Side-chain changes in an antibody Fv against a bacterial NifU N-terminal domain protein

The target is a bacterial NIF system FeS cluster assembly protein containing a NifU N-terminal domain: MIIDHLEDNQVFESTKLVDHFLNPRNVGIIEGTSYQAIVGDPKCGDYIELYIKIDDEKLTDIKYLVYGCMGAIATSSALTEIAKNKTITEALKITDNDVISFLGGIPEHKKHCSLLGVLALQLALKKYIEVKSNEEGV

The starting Fv is: VH: QITLKESGPTLVKPTQTLTLTCTVSGFSLRTYAVHWIRQPPGKALEWLGVIFANGKTLYNAAFMSRLTITKDNSKNQVVLTMNNMDPVDTATYYCARPDNISKIFAYWGQGTLVTVSS VL: DIQMTQSPSSLSASVGDRVTITCKASQDIDYELAWYQQKPGKAPKLLIYDADFLHTGVPDRFSGSGYGTDFTFTISSLQPEDIATYFCQQYRYGDLTFGQGTKLEIK

The site combines helical residues F21, L22 and M70, a strand surface bearing E49, L65 and Y67, and loops around P42 and K110. The heavy chain covers the strands and reaches F21 and L22 with CDR-H3, while the light chain meets F21, M70 and the K110 loop.

Numbering runs sequentially along each chain. Antibody residues are marked heavy-chain or light-chain, and unmarked residues belong to the target. Every structure and outcome here is a model's prediction, with no experiment behind it. Each mutant is made from the working design, the best one so far.

1. Heavy-chain K103R changes a CDR-H3 lysine that lies against Y67 and hydrogen-bonds to the G45 backbone. It is predicted to be harmless but no improvement, so lysine stays. Arginine keeps both contacts and adds a bond to the P42 backbone, while other contacts come and go across the interface. Either long, basic side chain seems to serve.

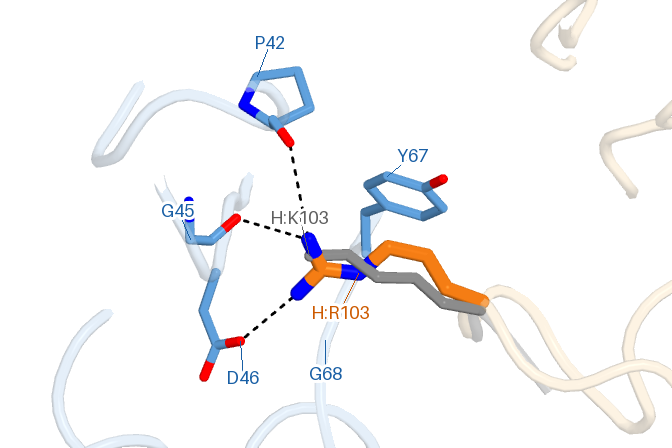
Heavy-chain K103R is shown near P42, G45 and Y67, with the old side chain gray, the new one orange and target residues blue. Only one of the repeated predictions is pictured each time, with dashes for its possible hydrogen bonds; the text follows the consensus of the predictions, so the two can differ.

2. Heavy-chain N54E/N100F replaces two asparagines: the first touches I29 and hydrogen-bonds to E49, and the second rests on F21 and L22, bonding to the F21 backbone. Computed binding goes down. The mutant has no reliable pose, but a carboxylate beside E49 and the loss of a backbone-binding amide are both plausible costs.

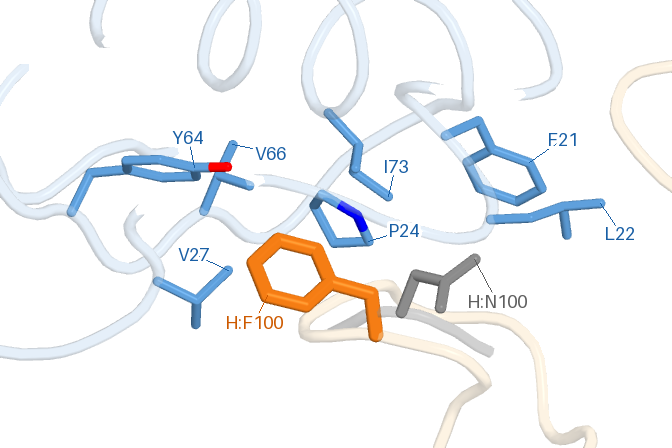
Heavy-chain N100F is shown with F21, L22 and P24.

3. Heavy-chain T31I alters a CDR-H1 contact with V27, and light-chain G94F alters a CDR-L3 glycine that grazes P42 and K43. The pair is predicted to be harmful. Both add bulk, so crowding is possible, but the complex is too uncertain to blame either.

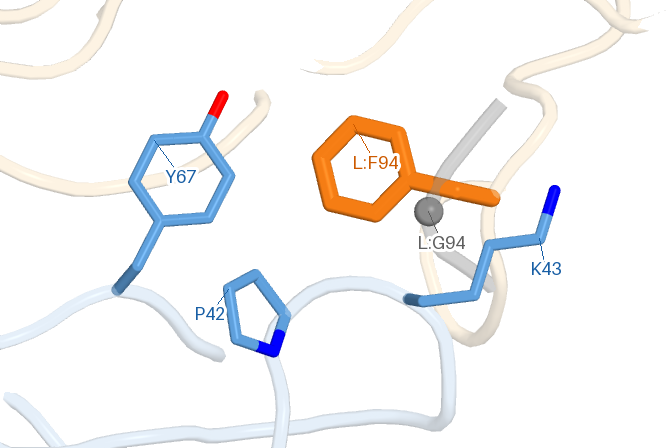
Light-chain G94F appears with P42, K43 and Y67.

4. Heavy-chain I101N changes a CDR-H3 residue with no lasting target contact. Computed binding goes up, and this becomes the working design. The new residue makes a backbone-to-backbone hydrogen bond with G68. Since that bond does not use the side chain, asparagine probably helps by letting the loop adopt a more suitable conformation.

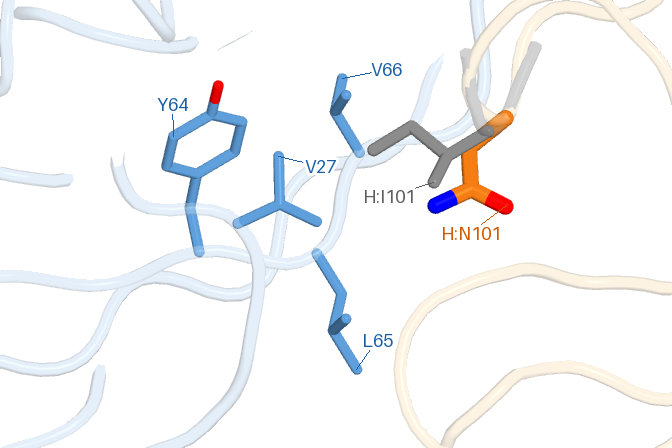
Heavy-chain I101N is shown near V27, Y64, L65 and V66.

5. Heavy-chain N100I comes with light-chain G94Q. In the working design, the asparagine bonds to the F21 and L22 backbones and touches P24, while the glycine shares a backbone hydrogen bond with K43. Computed binding drops sharply, and no dependable pose emerges. Isoleucine cannot replace the amide's bonds, and glutamine may disfavor a loop shape that glycine allows.

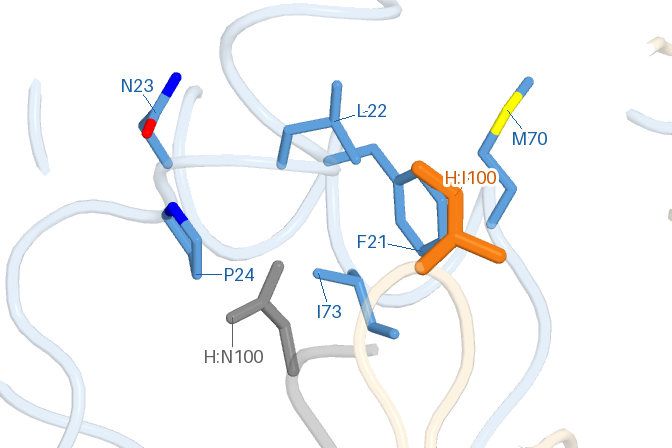
Heavy-chain N100I is laid onto the working design's pose, beside F21, L22 and P24.

6. Light-chain D52W replaces a CDR-L2 aspartate that forms a salt bridge with K110. The change is predicted to be very harmful. With the Fv no longer placed convincingly, the cause is uncertain: it could be the lost charge pair, the bulk of the indole, or both.

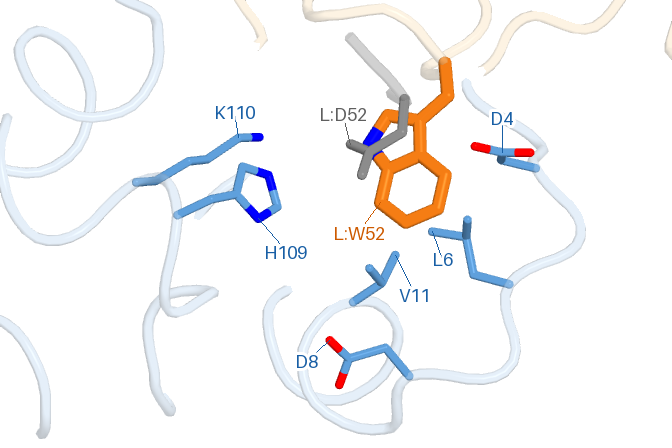
Light-chain D52W appears with D8, V11, H109 and K110.

7. Light-chain D50I changes a nearby aspartate whose backbone hydrogen-bonds to K110. Computed binding falls steeply, leaving no trustworthy structure. A branched hydrocarbon may distort this part of the loop, and it offers the lysine no countercharge.

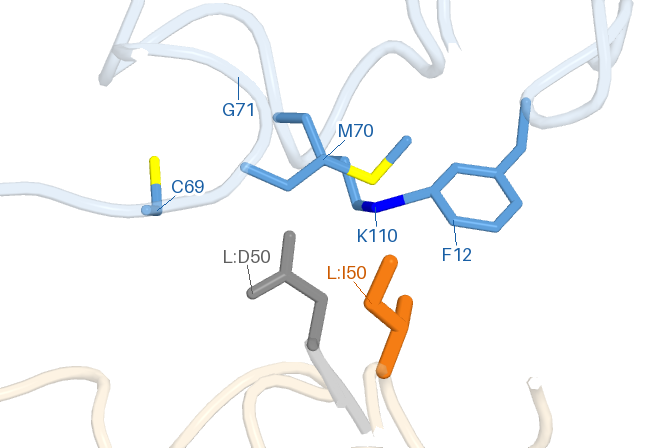
Light-chain D50I is shown with C69, M70 and K110.

8. Light-chain D52K/F53V changes the aspartate paired with K110 and the phenylalanine lying on M70 and K110. Together they are predicted to be harmless, though neither is kept. The lysine only brushes N9, and the valine E13. This salt bridge thus looks dispensable, which points toward tryptophan's bulk as the trouble in mutant 6.

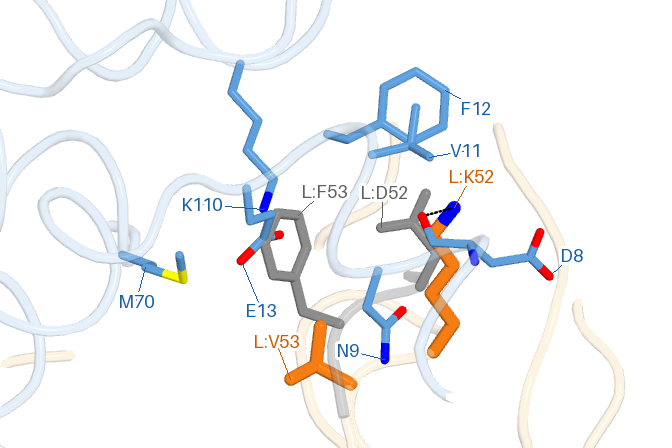
Light-chain D52K/F53V is shown with N9, E13, M70 and K110.

9. Heavy-chain H35M/N101R replaces a histidine that contacts Y67 and the asparagine whose backbone bonds to G68. Computed binding goes far down. No credible pose remains to explain it, although methionine may fit Y67 poorly, or arginine may upset the CDR-H3 conformation.

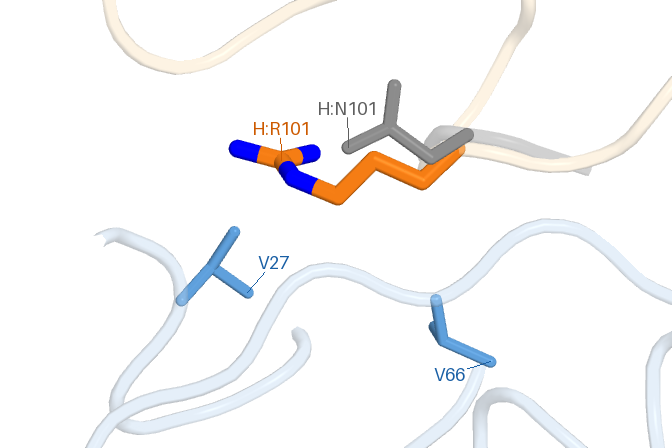
Heavy-chain N101R appears beside V27 and V66.

10. Light-chain Y93F removes the hydroxyl from a CDR-L3 tyrosine that skims C44. Computed binding is essentially unchanged, and tyrosine stays. Phenylalanine makes the same glancing contact, so the hydroxyl appears to contribute little.

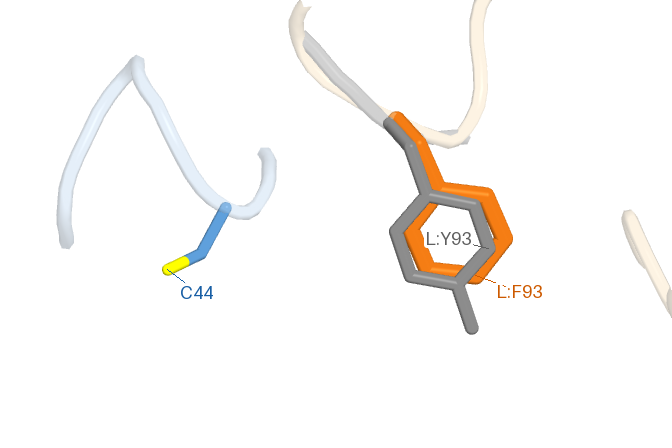
Light-chain Y93F is shown with C44.

11. Light-chain L54T changes a CDR-L2 leucine that has no persistent contact with the target. The prediction is neutral, and the working design stands. Threonine also stays off the interface, which probably explains the indifference.

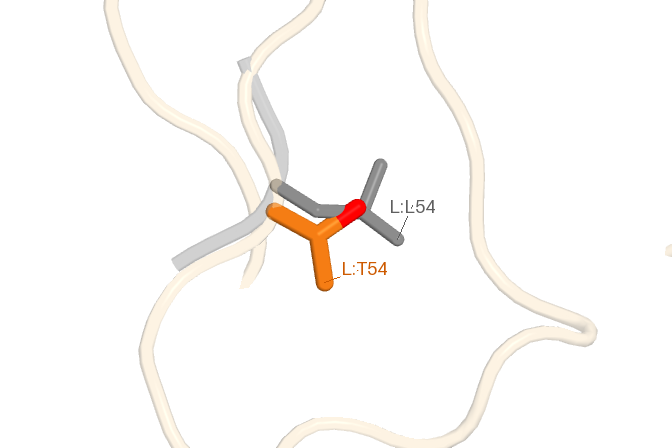
Light-chain L54T is shown with no target residue close enough to draw.

12. Heavy-chain A53W enlarges a CDR-H2 alanine touching L65. Alongside it, light-chain Y31D replaces a CDR-L1 tyrosine that lies across H109, K110 and H112 and bonds to the K110 backbone. The pair is predicted to be helpful and is carried forward. Tryptophan spreads over Y47, E49, L65, V66 and Y67 and hydrogen-bonds to E49, while aspartate bonds to H109 and forms a salt bridge with K110. Elsewhere, packing is gained at F21 and V18 and lost at V27. Broader coverage of the strands and better charge matching could each contribute.

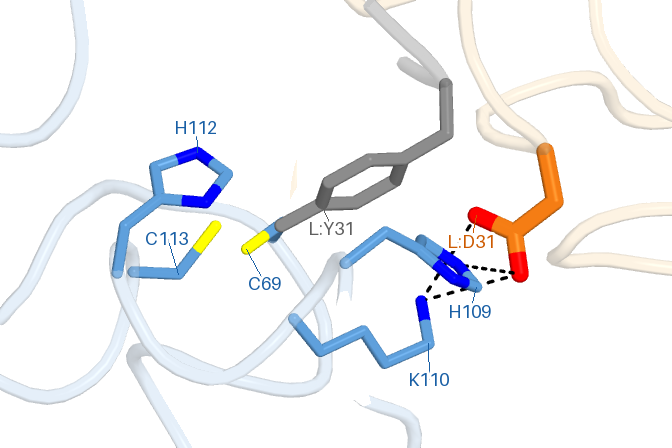
Light-chain Y31D appears with H109, K110 and H112.

13. Heavy-chain L58I/D99I changes a CDR-H2 leucine resting on P42 and K43 and a CDR-H3 aspartate that scarcely reaches F21, L22 and I73. Computed binding goes up markedly, and both changes join the working design. Heavy-chain I58 keeps the leucine's contacts, and heavy-chain I99 settles against F21 and L22, although heavy-chain K103 loses its G68 contact and a salt bridge with D46. Replacing a charge with hydrocarbon beside a hydrophobic patch is an attractive explanation, but neither change is tested alone.

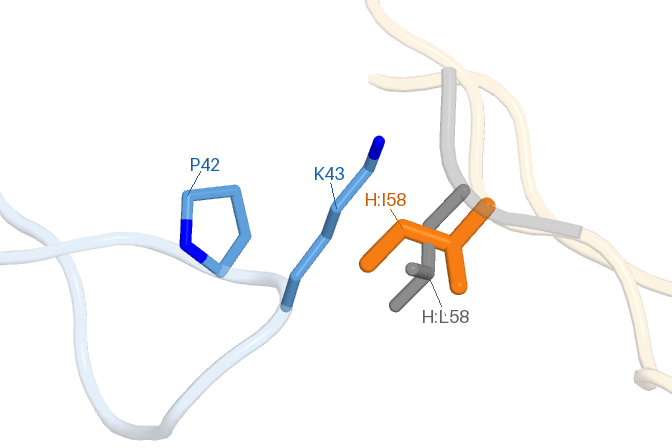
Heavy-chain L58I is shown beside P42 and K43.

14. Heavy-chain N100F is paired with light-chain G94S. The asparagine still bonds to the F21 and L22 backbones and touches P24, whereas the glycine now has no regular partner. This mutant is predicted to be harmful. Phenylalanine contacts L22 and P24 without the hydrogen bonds, and serine just reaches K43. The ring's packing may be too little to repay those bonds.

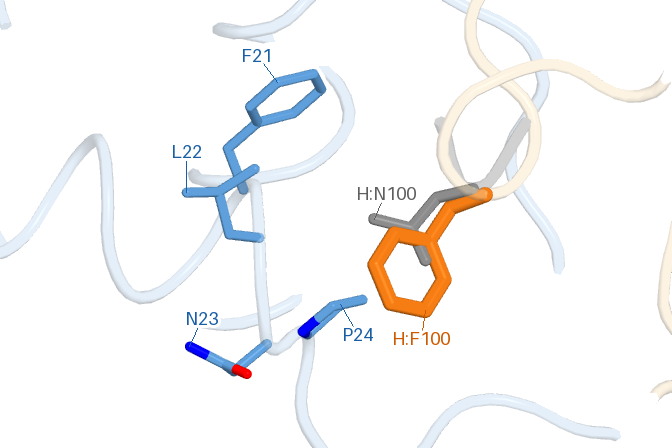
Heavy-chain N100F is shown with F21, L22, N23 and P24.

15. Heavy-chain R30I changes an arginine now at the fringe of L65, and light-chain F53I changes a ring lying on V18, M70 and K110. Computed binding holds level, and neither is adopted. Heavy-chain I30 remains peripheral, and light-chain I53 keeps only M70. Heavy-chain I104 gains contact with F21, while light-chain D50 loses M70. As in mutant 8, the ring seems replaceable.

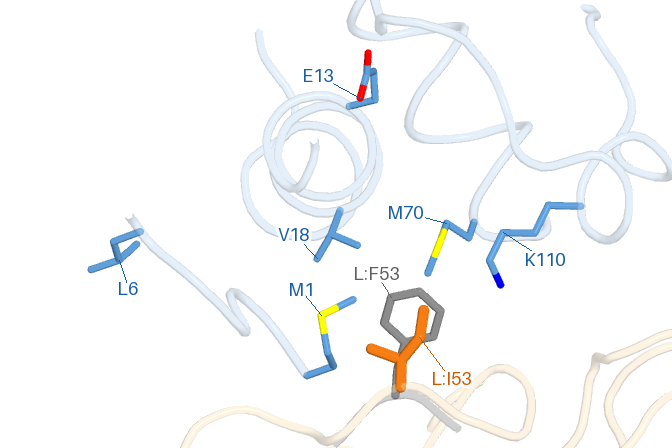
Light-chain F53I appears with V18, M70 and K110.

16. Heavy-chain K56V/N100F replaces a CDR-H2 lysine that grazes Y47 and the asparagine bonded to the F21 and L22 backbones. The combination is predicted to be strongly harmful. Valine brushes P42 and K43, and phenylalanine again sits on L22 and P24 without hydrogen bonds. Those missing bonds probably matter, but the contacts do not explain why the loss exceeds that of mutant 14.

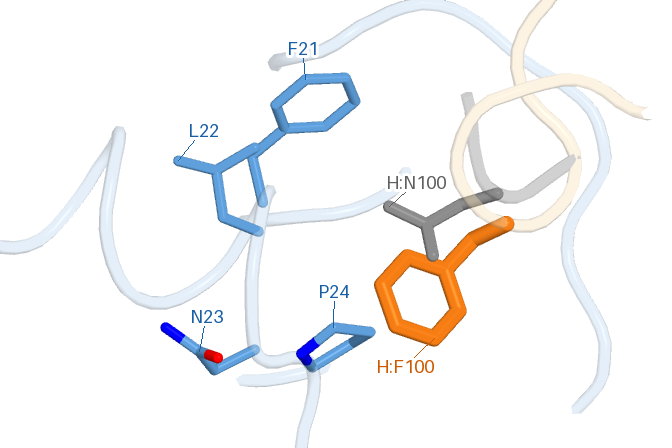
Heavy-chain N100F appears beside F21, L22, N23 and P24.

The best design is mutant 13, which carries heavy-chain A53W/L58I/D99I/I101N and light-chain Y31D and is predicted to bind far better than the start: VH: QITLKESGPTLVKPTQTLTLTCTVSGFSLRTYAVHWIRQPPGKALEWLGVIFWNGKTIYNAAFMSRLTITKDNSKNQVVLTMNNMDPVDTATYYCARPINNSKIFAYWGQGTLVTVSS VL: DIQMTQSPSSLSASVGDRVTITCKASQDIDDELAWYQQKPGKAPKLLIYDADFLHTGVPDRFSGSGYGTDFTFTISSLQPEDIATYFCQQYRYGDLTFGQGTKLEIK

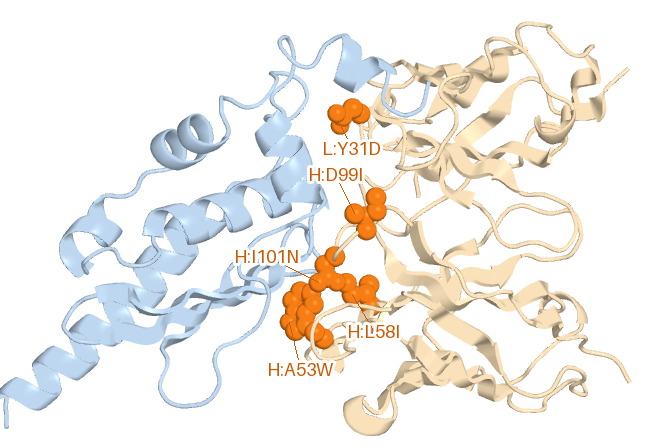
The final complex is shown with the target pale blue, the Fv pale orange and side chains that differ from the start as orange spheres.

Against this target, the predictions favor hydrophobic coverage combined with well-placed polar groups. In CDR-H2, that means a broad aromatic at heavy-chain 53 over the strands, beside heavy-chain N54 bonding to Y47 and E49. In CDR-H3, it means an aliphatic residue at heavy-chain 99 against F21 and L22, an amide at heavy-chain 100 for their backbones, and asparagine at heavy-chain 101, where the main chain meets G68. Acidic residues at light-chain 31 and 50 suit K110. Several of these preferences rest on paired changes, so their individual weights are uncertain.

The predictions tolerate arginine at heavy-chain 103, smaller hydrophobic residues at light-chain 53, and modest changes at light-chain 54 and 93. They argue against isoleucine at light-chain 50 and tryptophan at light-chain 52. Every mutant with a hydrophobic residue at heavy-chain 100 or a side chain at light-chain 94 also loses computed binding, though always alongside another change, so that asparagine and that glycine are the safer choices.